Binder mutations against a Pleosporales tautomerase

The target is a tautomerase cis-CaaD-like domain-containing protein from Pleosporales.

Target sequence: MPLYTVHHAFPLYPEQRSALATAITSLHCTTFRAPSIFVNVTFHPATPTFIGGREVQSNAIIAHMRPRPNKAPGTLDNLTLELLTIWDQVFNTSGWAIPGSIQNPEALHTVFIMEDIVSGAEQGFLLPTAGNDEAWVQQNIDEFEKRAEEGDEGMKVLVKESEEGLGKGRPWGQEFGRRGSQDTLVQGD

Starting minibinder: MKTERERLLEIAQGIYEFARDLDYEAAEYLQDHDDEYSPDAYEQAGIASDIMKESFRIIQALKAMQ

A model of the two together, with the target as the first chain:
């Protein structure tokens, strides 16, 4: 139900796009107990960008989501820090790039989180108010199961997630592995 | 052989990850108990978030020390 727009000023390989999309999806689902099939991630080659009135090359993630008034303290700030961490893990070929610097062309310079999705629809379903996702999934479970039986792979995943509990899936970053800092440093990277 | 900077980075990253786990636990508890007053979980979430922010600042400062 969120939309994460990734703006990148340098070319991405297909595996980098997949890695970033997977990590963002897992992060969102565990943070907000959301069904993974409704997490949207799009990739946009950067257009002319001005910061402080000067044209620069910069990378950004703009996250759009439903408003949640009853969030735990710091939820959105922590989400921002995690997006910065995910970016560094995907693109950090030298290990310890200076994060966020405009002089580093591969850095994530900007993250904005927008609580601005007040209404929407996905795959023909009107979206619920944030926090009603589990009830909404159960209200539609027969149609989700029907589409899964008809071969919709995303609906198969959704049905499984509904049985296990939303947000109980794989932690973000598990597909990359957390770089063991000792192993990385011993190898001289 | 690790430099002092590299050793301090490992420590700060460990603190960040520990605080993130505490934050996740508190947030999960609050979502499971959204019909209750849960002051201890709210306090834990706030403290964990503050530690994440400060350890992240330390990580960035250490990376910039080249």
């Amino acid at each position: 139900m969120p939309l994460y727009t990734v703006h990148h000023a340098f070319p991405l390989y297909p595996e980098q796009r997949s890695a970033l999309a997977t990590a963002i999806t897992s992060l969102h689902c565990t943070t907000f107990r959301a069904p993974s099939i409704f997490v949207n991630v799009t990739f946009h080659p950067a257009t002319p960008t001005f910061i402080g009135g000067r044209e620069v090359q910069s990378n950004a993630i703009i996250a759009h989501m439903r408003p949640r008034p009853n969030k735990a303290p710091g939820t959105l700030d922590n989400l921002t820090l995690e997006l910065l961490t995910i970016w560094d893990q995907v693109f950090n070929t030298s290990g310890w790039a200076i994060p966020g610097s405009i002089q580093n062309p591969e850095a994530l310079h900007t993250v904005f989180i927008m609580e601005d999705i007040v209404s929407g629809a996905e795959q023909g379903f009107l979206l619920p108010t944030a926090g009603n996702d589990e009830a909404w999934v159960q209200q539609n479970i027969d149609e989700f199961e029907k589409r899964a039986e008809e071969g919709d792979e995303g609906m198969k995943v959704l049905v499984k997630e509904s049985e296990e509990g939303l947000g109980k899936g794989r932690p973000w970053g598990q597909e990359f592995g957390r770089r063991g800092s000792q192993d990385t440093l011993v190898q001289g990277d | 052989m690790k430099t002092e900077r590299e050793r301090l980075l490992e420590i700060a990253q460990g603190i960040y990850e520990f605080a993130r786990d505490l934050d996740y636990e508190a947030a999960e508890y609050l979502q499971d108990h959204d019909d209750e007053y849960s002051p201890d979980a709210y306090e834990q979430a706030g403290i964990a978030s503050d530690i994440m922010k400060e350890s992240f600042r330390i990580i960035q400062a250490l990376k910039a020390m080249q």

All structures and binding effects here are computed predictions, not measurements.

1. Q: The first candidate mutates the starting binder, our initial parent, from E to L at position 10 and E to A at 17. E10 makes no lasting target contact, while E17 rests against target R178. Is this a predicted gain-of-binding variant?
A: No, predicted binding is about neutral, and the parent stays. The binder shifts, and neither new residue engages the target, suggesting that the R178 contact is dispensable.

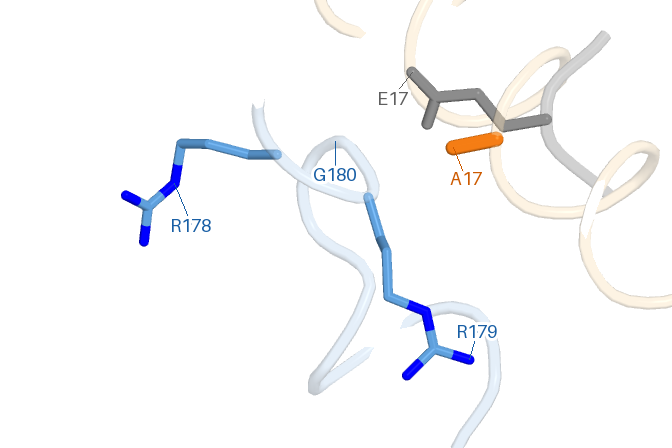
E to A at binder position 17 near target R178, R179 and G180, with the old side chain gray, the new one orange and target residues blue. Throughout, dashed lines are the polar contacts of just the one model drawn; some don't hold up in repeat predictions, and the text doesn't count them.

2. Q: Imagine changing only E to N at position 28, where the first helix forms salt bridges with target R33 and K168. How would affinity compare?
A: Predicted affinity is higher, and this becomes the parent. The binder repositions, and N28 hydrogen-bonds to R33 through both backbone and side chain. The shorter, neutral amide may allow a closer fit that outweighs the lost salt bridges.

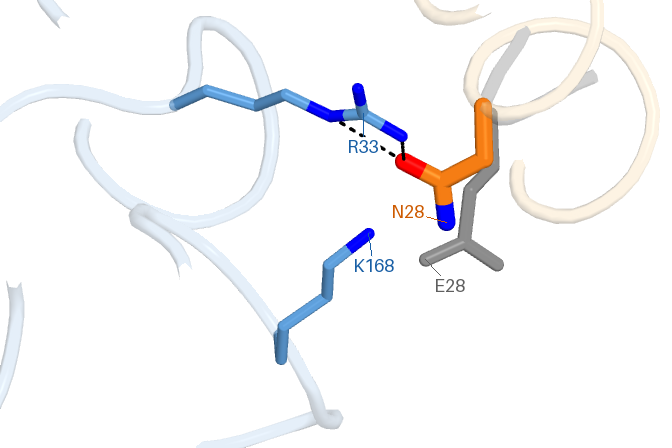
E to N at position 28, with target R33 and K168.

3. Q: Binder Q31 hydrogen-bonds to the backbone of target T31 and lies against R33, while A45 in the second helix touches target P73. What would you anticipate from Q to D at 31 plus A to L at 45?
A: A large predicted decline, so the parent stays. No reliable bound arrangement emerges, leaving no contacts to explain it. Aspartate cannot donate glutamine's hydrogen bond and leucine might crowd P73, but both ideas are conjecture.

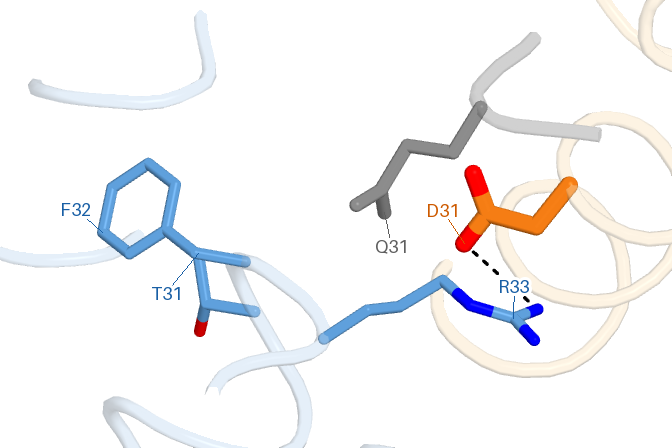
Q to D at position 31, with target T31, F32 and R33.

4. Q: Should we worry about Q to E at position 13 together with D to W at 23? Q13 is free of the target, and D23 hydrogen-bonds to target N78.
A: No, predicted binding is greatly enhanced, and both mutations carry forward. The binder moves, and N28 loses its side-chain bond to target R33. W23 hydrogen-bonds to the target's P73 backbone and nestles against T75 and N78. E13 remains unengaged, so the neutral hydrogen-bond donor at 23 is the likelier cause, though it is not tested alone.

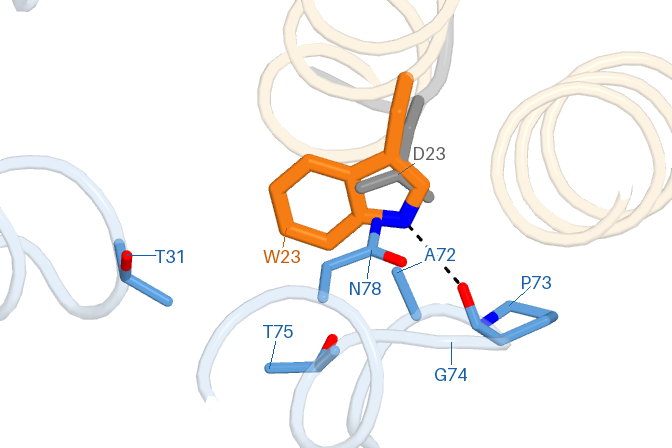
D to W at position 23, with target P73, T75 and N78.

5. Q: This candidate combines F to E at 18, K to P at 53, K to R at 63 and Q to M at 66. F18 has no target partner, and Q66 grazes target A97. K53 forms a salt bridge with target D77, and K63 forms one with D88 while touching S94 and P99. Does it count as a gain of binding?
A: No, it is predicted to lose binding and is dropped. P53 meets target L81, R63 keeps only S94, and E18 and M66 engage nothing. The binder shifts, and its S49 loses a hydrogen bond to target N78. Broken salt bridges and a proline straining the second helix are plausible causes.

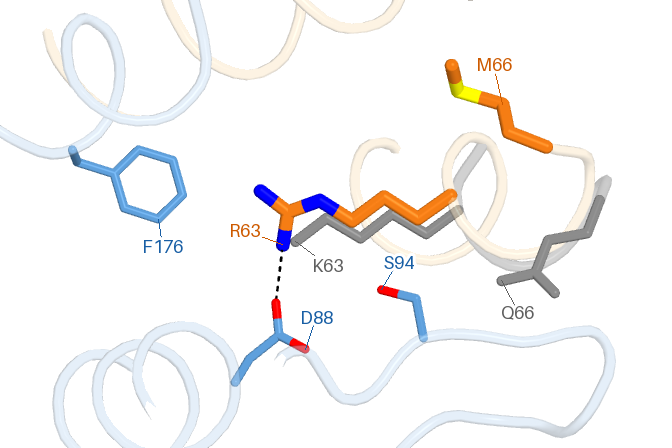
K to R at 63 and Q to M at 66, with target D88, S94 and F176 and the old binder laid onto the new pose.

6. Q: Picture the parent with just Q to E at position 66, the terminal residue that brushes target A97. How would affinity compare?
A: Predicted affinity is comparable, and the parent stays. E66 skims target G95 instead, and such a glancing contact probably matters little.

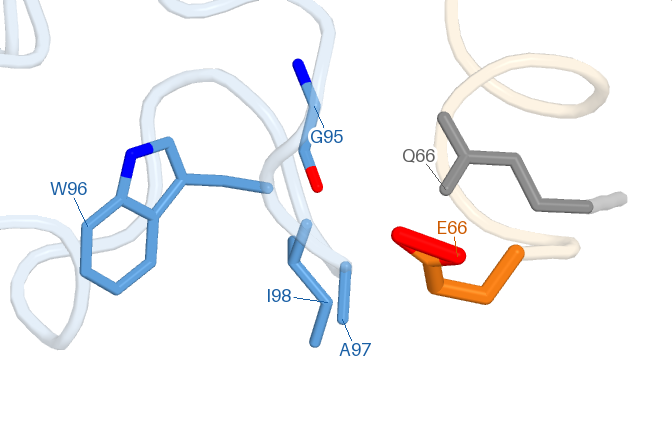
Q to E at position 66, with target G95 and A97.

7. Q: What would you expect from L to Y at position 22, a first-helix site with no sustained target contact?
A: Essentially no predicted change, so L22 remains. Tyrosine also finds no partner, and its ring and hydroxyl apparently add nothing to the interface.

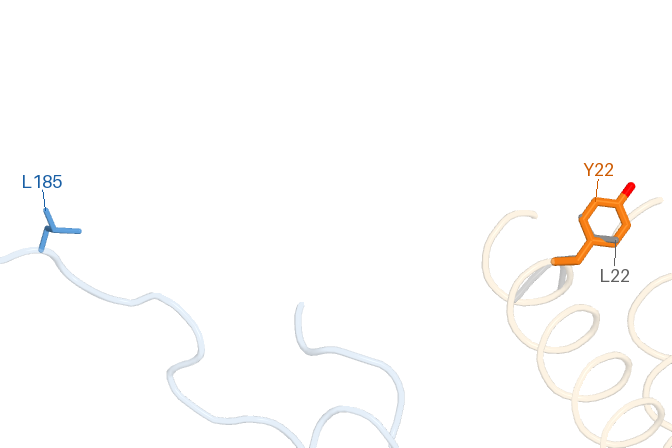
L to Y at position 22, with target L185.

8. Q: Is W to Q at position 23 cause for concern, given that W23 bonds to the target's P73 backbone and lies against T75 and N78?
A: No, predicted binding is about the same, and W23 is kept. Q23 preserves the P73 bond and hydrogen-bonds to T75 and N78. As the binder resettles, Q31 bonds to target R33 and M52 reaches target L81. Both side chains carry an NH donor, suggesting that this matters more than a large ring.

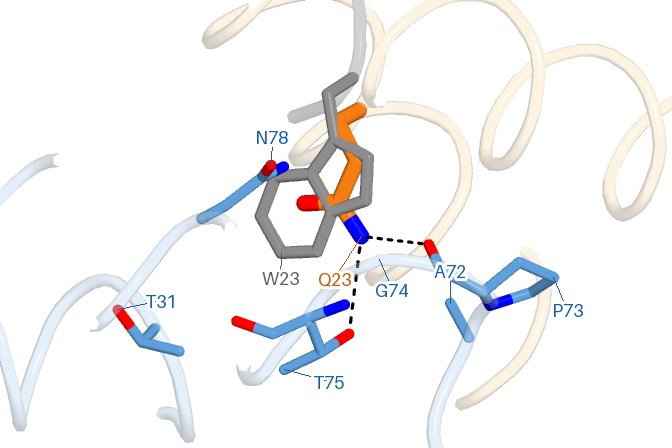
W to Q at position 23, with target P73, T75 and N78.

9. Q: Binder D32 forms a salt bridge with target R33. Should D to W at position 32 be considered a gain-of-binding mutation?
A: No, it loses predicted binding, and D32 stays. W32 lies against target R33, G167 and G169, but that added surface seems a poor substitute for charge pairing.

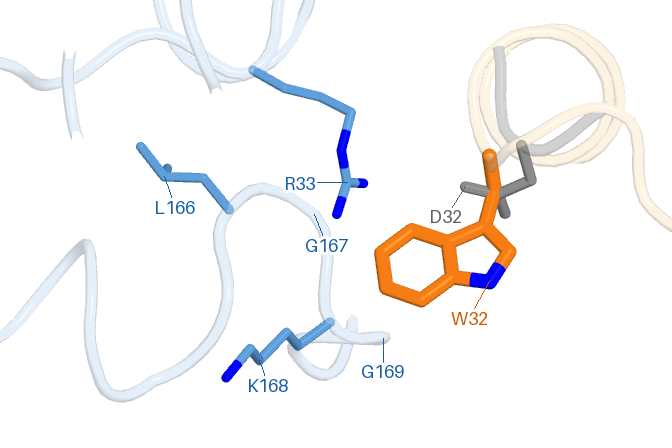
D to W at position 32, with target R33, G167 and G169.

10. Q: Imagine Y to I at 16, E to A at 17, E to K at 25 and Q to M at 66. Y16 rests on target L81 and E82 and hydrogen-bonds to E82, while E17 pairs with target R178. E25 is unengaged, and Q66 grazes target A97. How would affinity compare?
A: Predicted affinity is lower, so the parent stands. The binder shifts, and none of the new residues holds onto the target. Alanine at 17 was tolerated in candidate 1, making the loss of tyrosine's ring and hydroxyl the leading suspect.

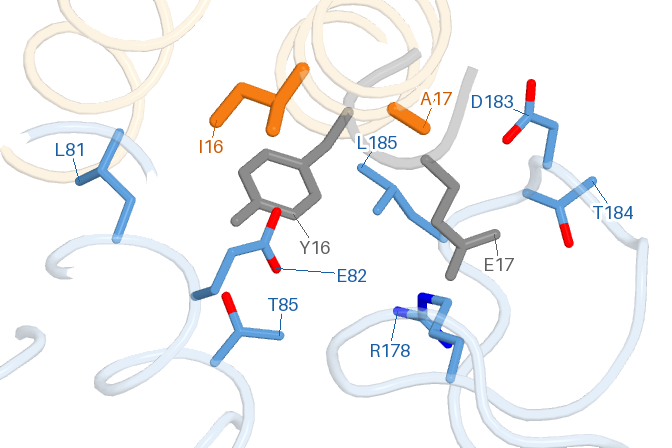
E to A at 17 and Y to I at 16, with target L81, E82 and R178.

11. Q: What would you anticipate from E to W at 17, Y to S at 42, G to Q at 46 and K to R at 63? E17 pairs with target R178, Y42 leans on target P73, and G46 just reaches that proline. K63 pairs with target D88 and touches S94 and P99.
A: A predicted improvement, and this candidate becomes the parent. W17 settles against target T85 and W172, Q46 covers P73 as S42 nearly lets go, and R63 keeps lysine's contacts. Binder R20 gains a hydrogen bond to the target's W172 backbone, and D32 gains a salt bridge to target K168. Burial of the new ring may help, but no mutation is isolated.

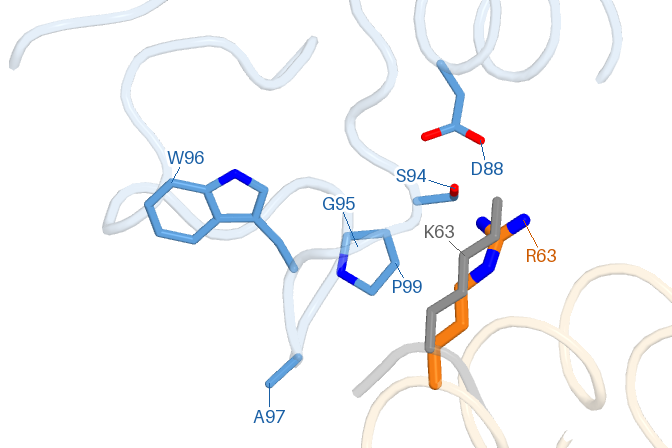
K to R at position 63, with target D88, S94 and P99.

12. Q: Should we worry about R to S at 20, Y to R at 24, N to Y at 28 and D to I at 32? On the target, R20 pairs with E82 and bonds to the W172 backbone, and Y24 bonds to T30 and touches P171. N28 bonds to R33, while D32 pairs with R33 and K168.
A: Yes, predicted binding worsens greatly, and the parent stays. S20 hydrogen-bonds to E82 and R24 to T30 and T31, while Y28 and I32 merely lie against R33. Stripping salt bridges and hydrogen bonds from this charged surface probably explains the drop.

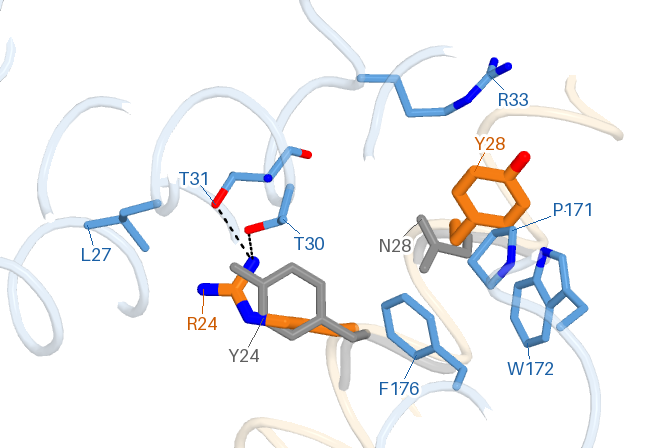
Y to R at 24 and N to Y at 28, with target T30, T31, R33 and P171.

13. Q: Binder F56 sits against target L81 and L84, and R63 pairs with target D88 beside S94 and P99. Is F to H at 56 with R to L at 63 a gain-of-binding variant?
A: No, predicted binding is roughly neutral, and neither is adopted. H56 keeps both leucine contacts, while L63 moves to target A97. Another flat ring seems adequate at 56, and the D88 salt bridge appears replaceable.

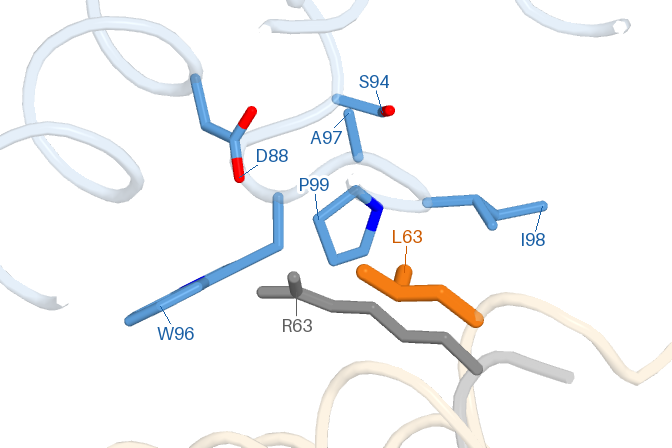
R to L at position 63, with target D88, S94, A97 and P99.

14. Q: Picture E to R at 13, Y to R at 16, F to Y at 18 and D to E at 21. E13 brushes target R179, Y16 covers target L81 and bonds to E82, and the others have no partner. How would affinity compare?
A: Predicted affinity is lower, and the parent remains. R13 pairs with target D189, R16 bonds to T85 and the L81 backbone, and Y18 and E21 stay unengaged. Despite added contacts from binder W23 and R63, W17 leaves target T85 and W172, and Y24 loses its T30 bond. The new polar links probably cannot replace the aromatic packing at 16 and 17.

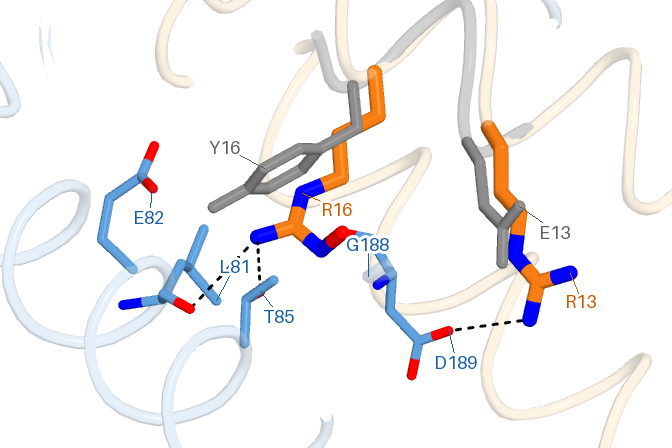
Y to R at 16 and E to R at 13, with target L81, E82, T85 and D189.

15. Q: What would you expect from D to N at 21, W to Y at 23, N to F at 28 and K to Y at 53? D21 is unengaged, W23 bonds to the target's P73 backbone, N28 bonds to target R33, and K53 pairs with target D77.
A: A steep predicted decline, so nothing carries forward. N21 touches nothing, Y23 bonds to target T75 instead, F28 lies against T30 and R33, and Y53 meets L81. Binder Y24 also swaps its T30 bond for T31 and leaves P171. The new rings likely fail to replace the polar anchors.

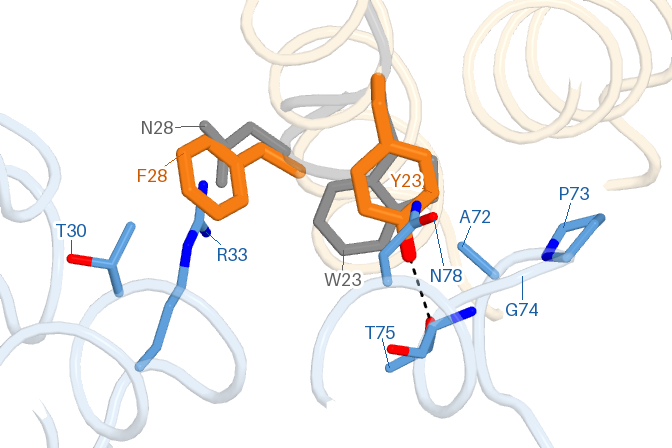
W to Y at 23 and N to F at 28, with target T30, R33, P73 and T75.

16. Q: Binder L30 touches target A72, and S49 hydrogen-bonds to target N78. Is L to N at 30 with S to N at 49 cause for concern?
A: Yes, predicted binding is much worse, and the parent stays. N30 loses A72, and binder N28 loses its backbone bond to target R33. N49 still bonds to N78 and adds the G74 backbone, so lost hydrophobic contact at 30 is a plausible cause, though crowding at 49 cannot be excluded.

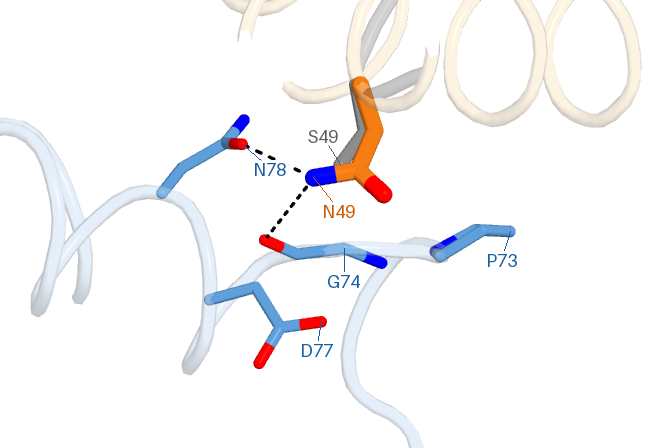
S to N at position 49, with target G74 and N78.

17. Q: Binder Y24 hydrogen-bonds to target T30 and rests against T30 and P171. Should Y to V at position 24 be considered a gain-of-binding mutation?
A: No, it is predicted to lose binding, and Y24 stays. V24 no longer engages the target, although binder W17 picks up target G173. Valine presumably lacks both the reach and the hydroxyl this site favors.

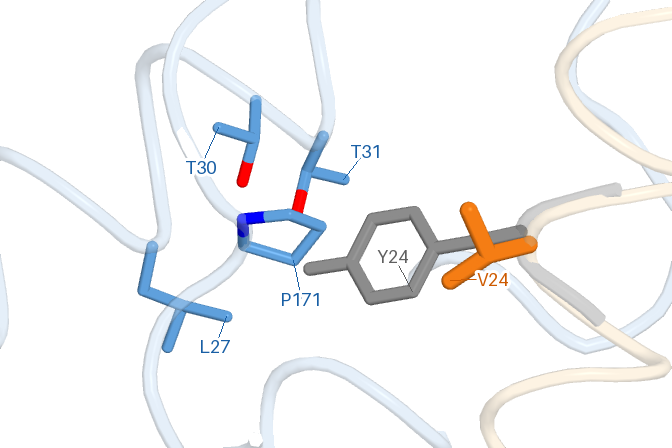
Y to V at position 24, with target T30 and P171.

Candidate 11 is the best overall, with a confidently modelled interface and far better predicted binding than the start. It carries Q to E at 13, E to W at 17, D to W at 23, E to N at 28, Y to S at 42, G to Q at 46 and K to R at 63.

Final minibinder: MKTERERLLEIAEGIYWFARDLWYEAANYLQDHDDEYSPDASEQAQIASDIMKESFRIIQALRAMQ

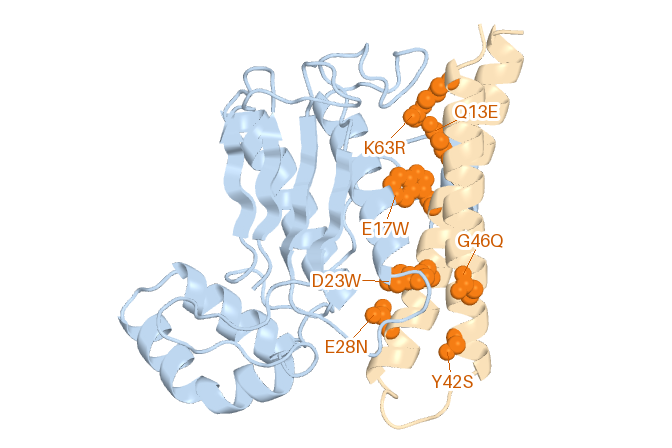
The final complex, with the target pale blue, the binder pale orange and side chains that differ from the start as orange spheres.

On the first helix, single mutations give the clearest evidence. The predictions favor tyrosine at 24 against target T30 and P171, asparagine at 28 beside R33, and an acid at 32 facing R33 and K168. At 23, tryptophan or glutamine can donate a hydrogen bond to the target's P73 backbone.

Combined mutations suggest, less firmly, keeping aromatics at 16 and 17 against target L81, E82, T85 and W172, arginine at 20 for E82, leucine at 30 for A72, and glutamine at 31. On the second helix, they favor small residues at 45 and 49 near target P73 and N78, lysine at 53 for D77, and a ring at 56 over L81 and L84. Positions 22, 63 and 66 look more tolerant. The predictions disfavor shrinking the tyrosines at 16 and 24, putting proline at 53, and replacing the polar partners of target R33 and D77 with hydrophobic bulk.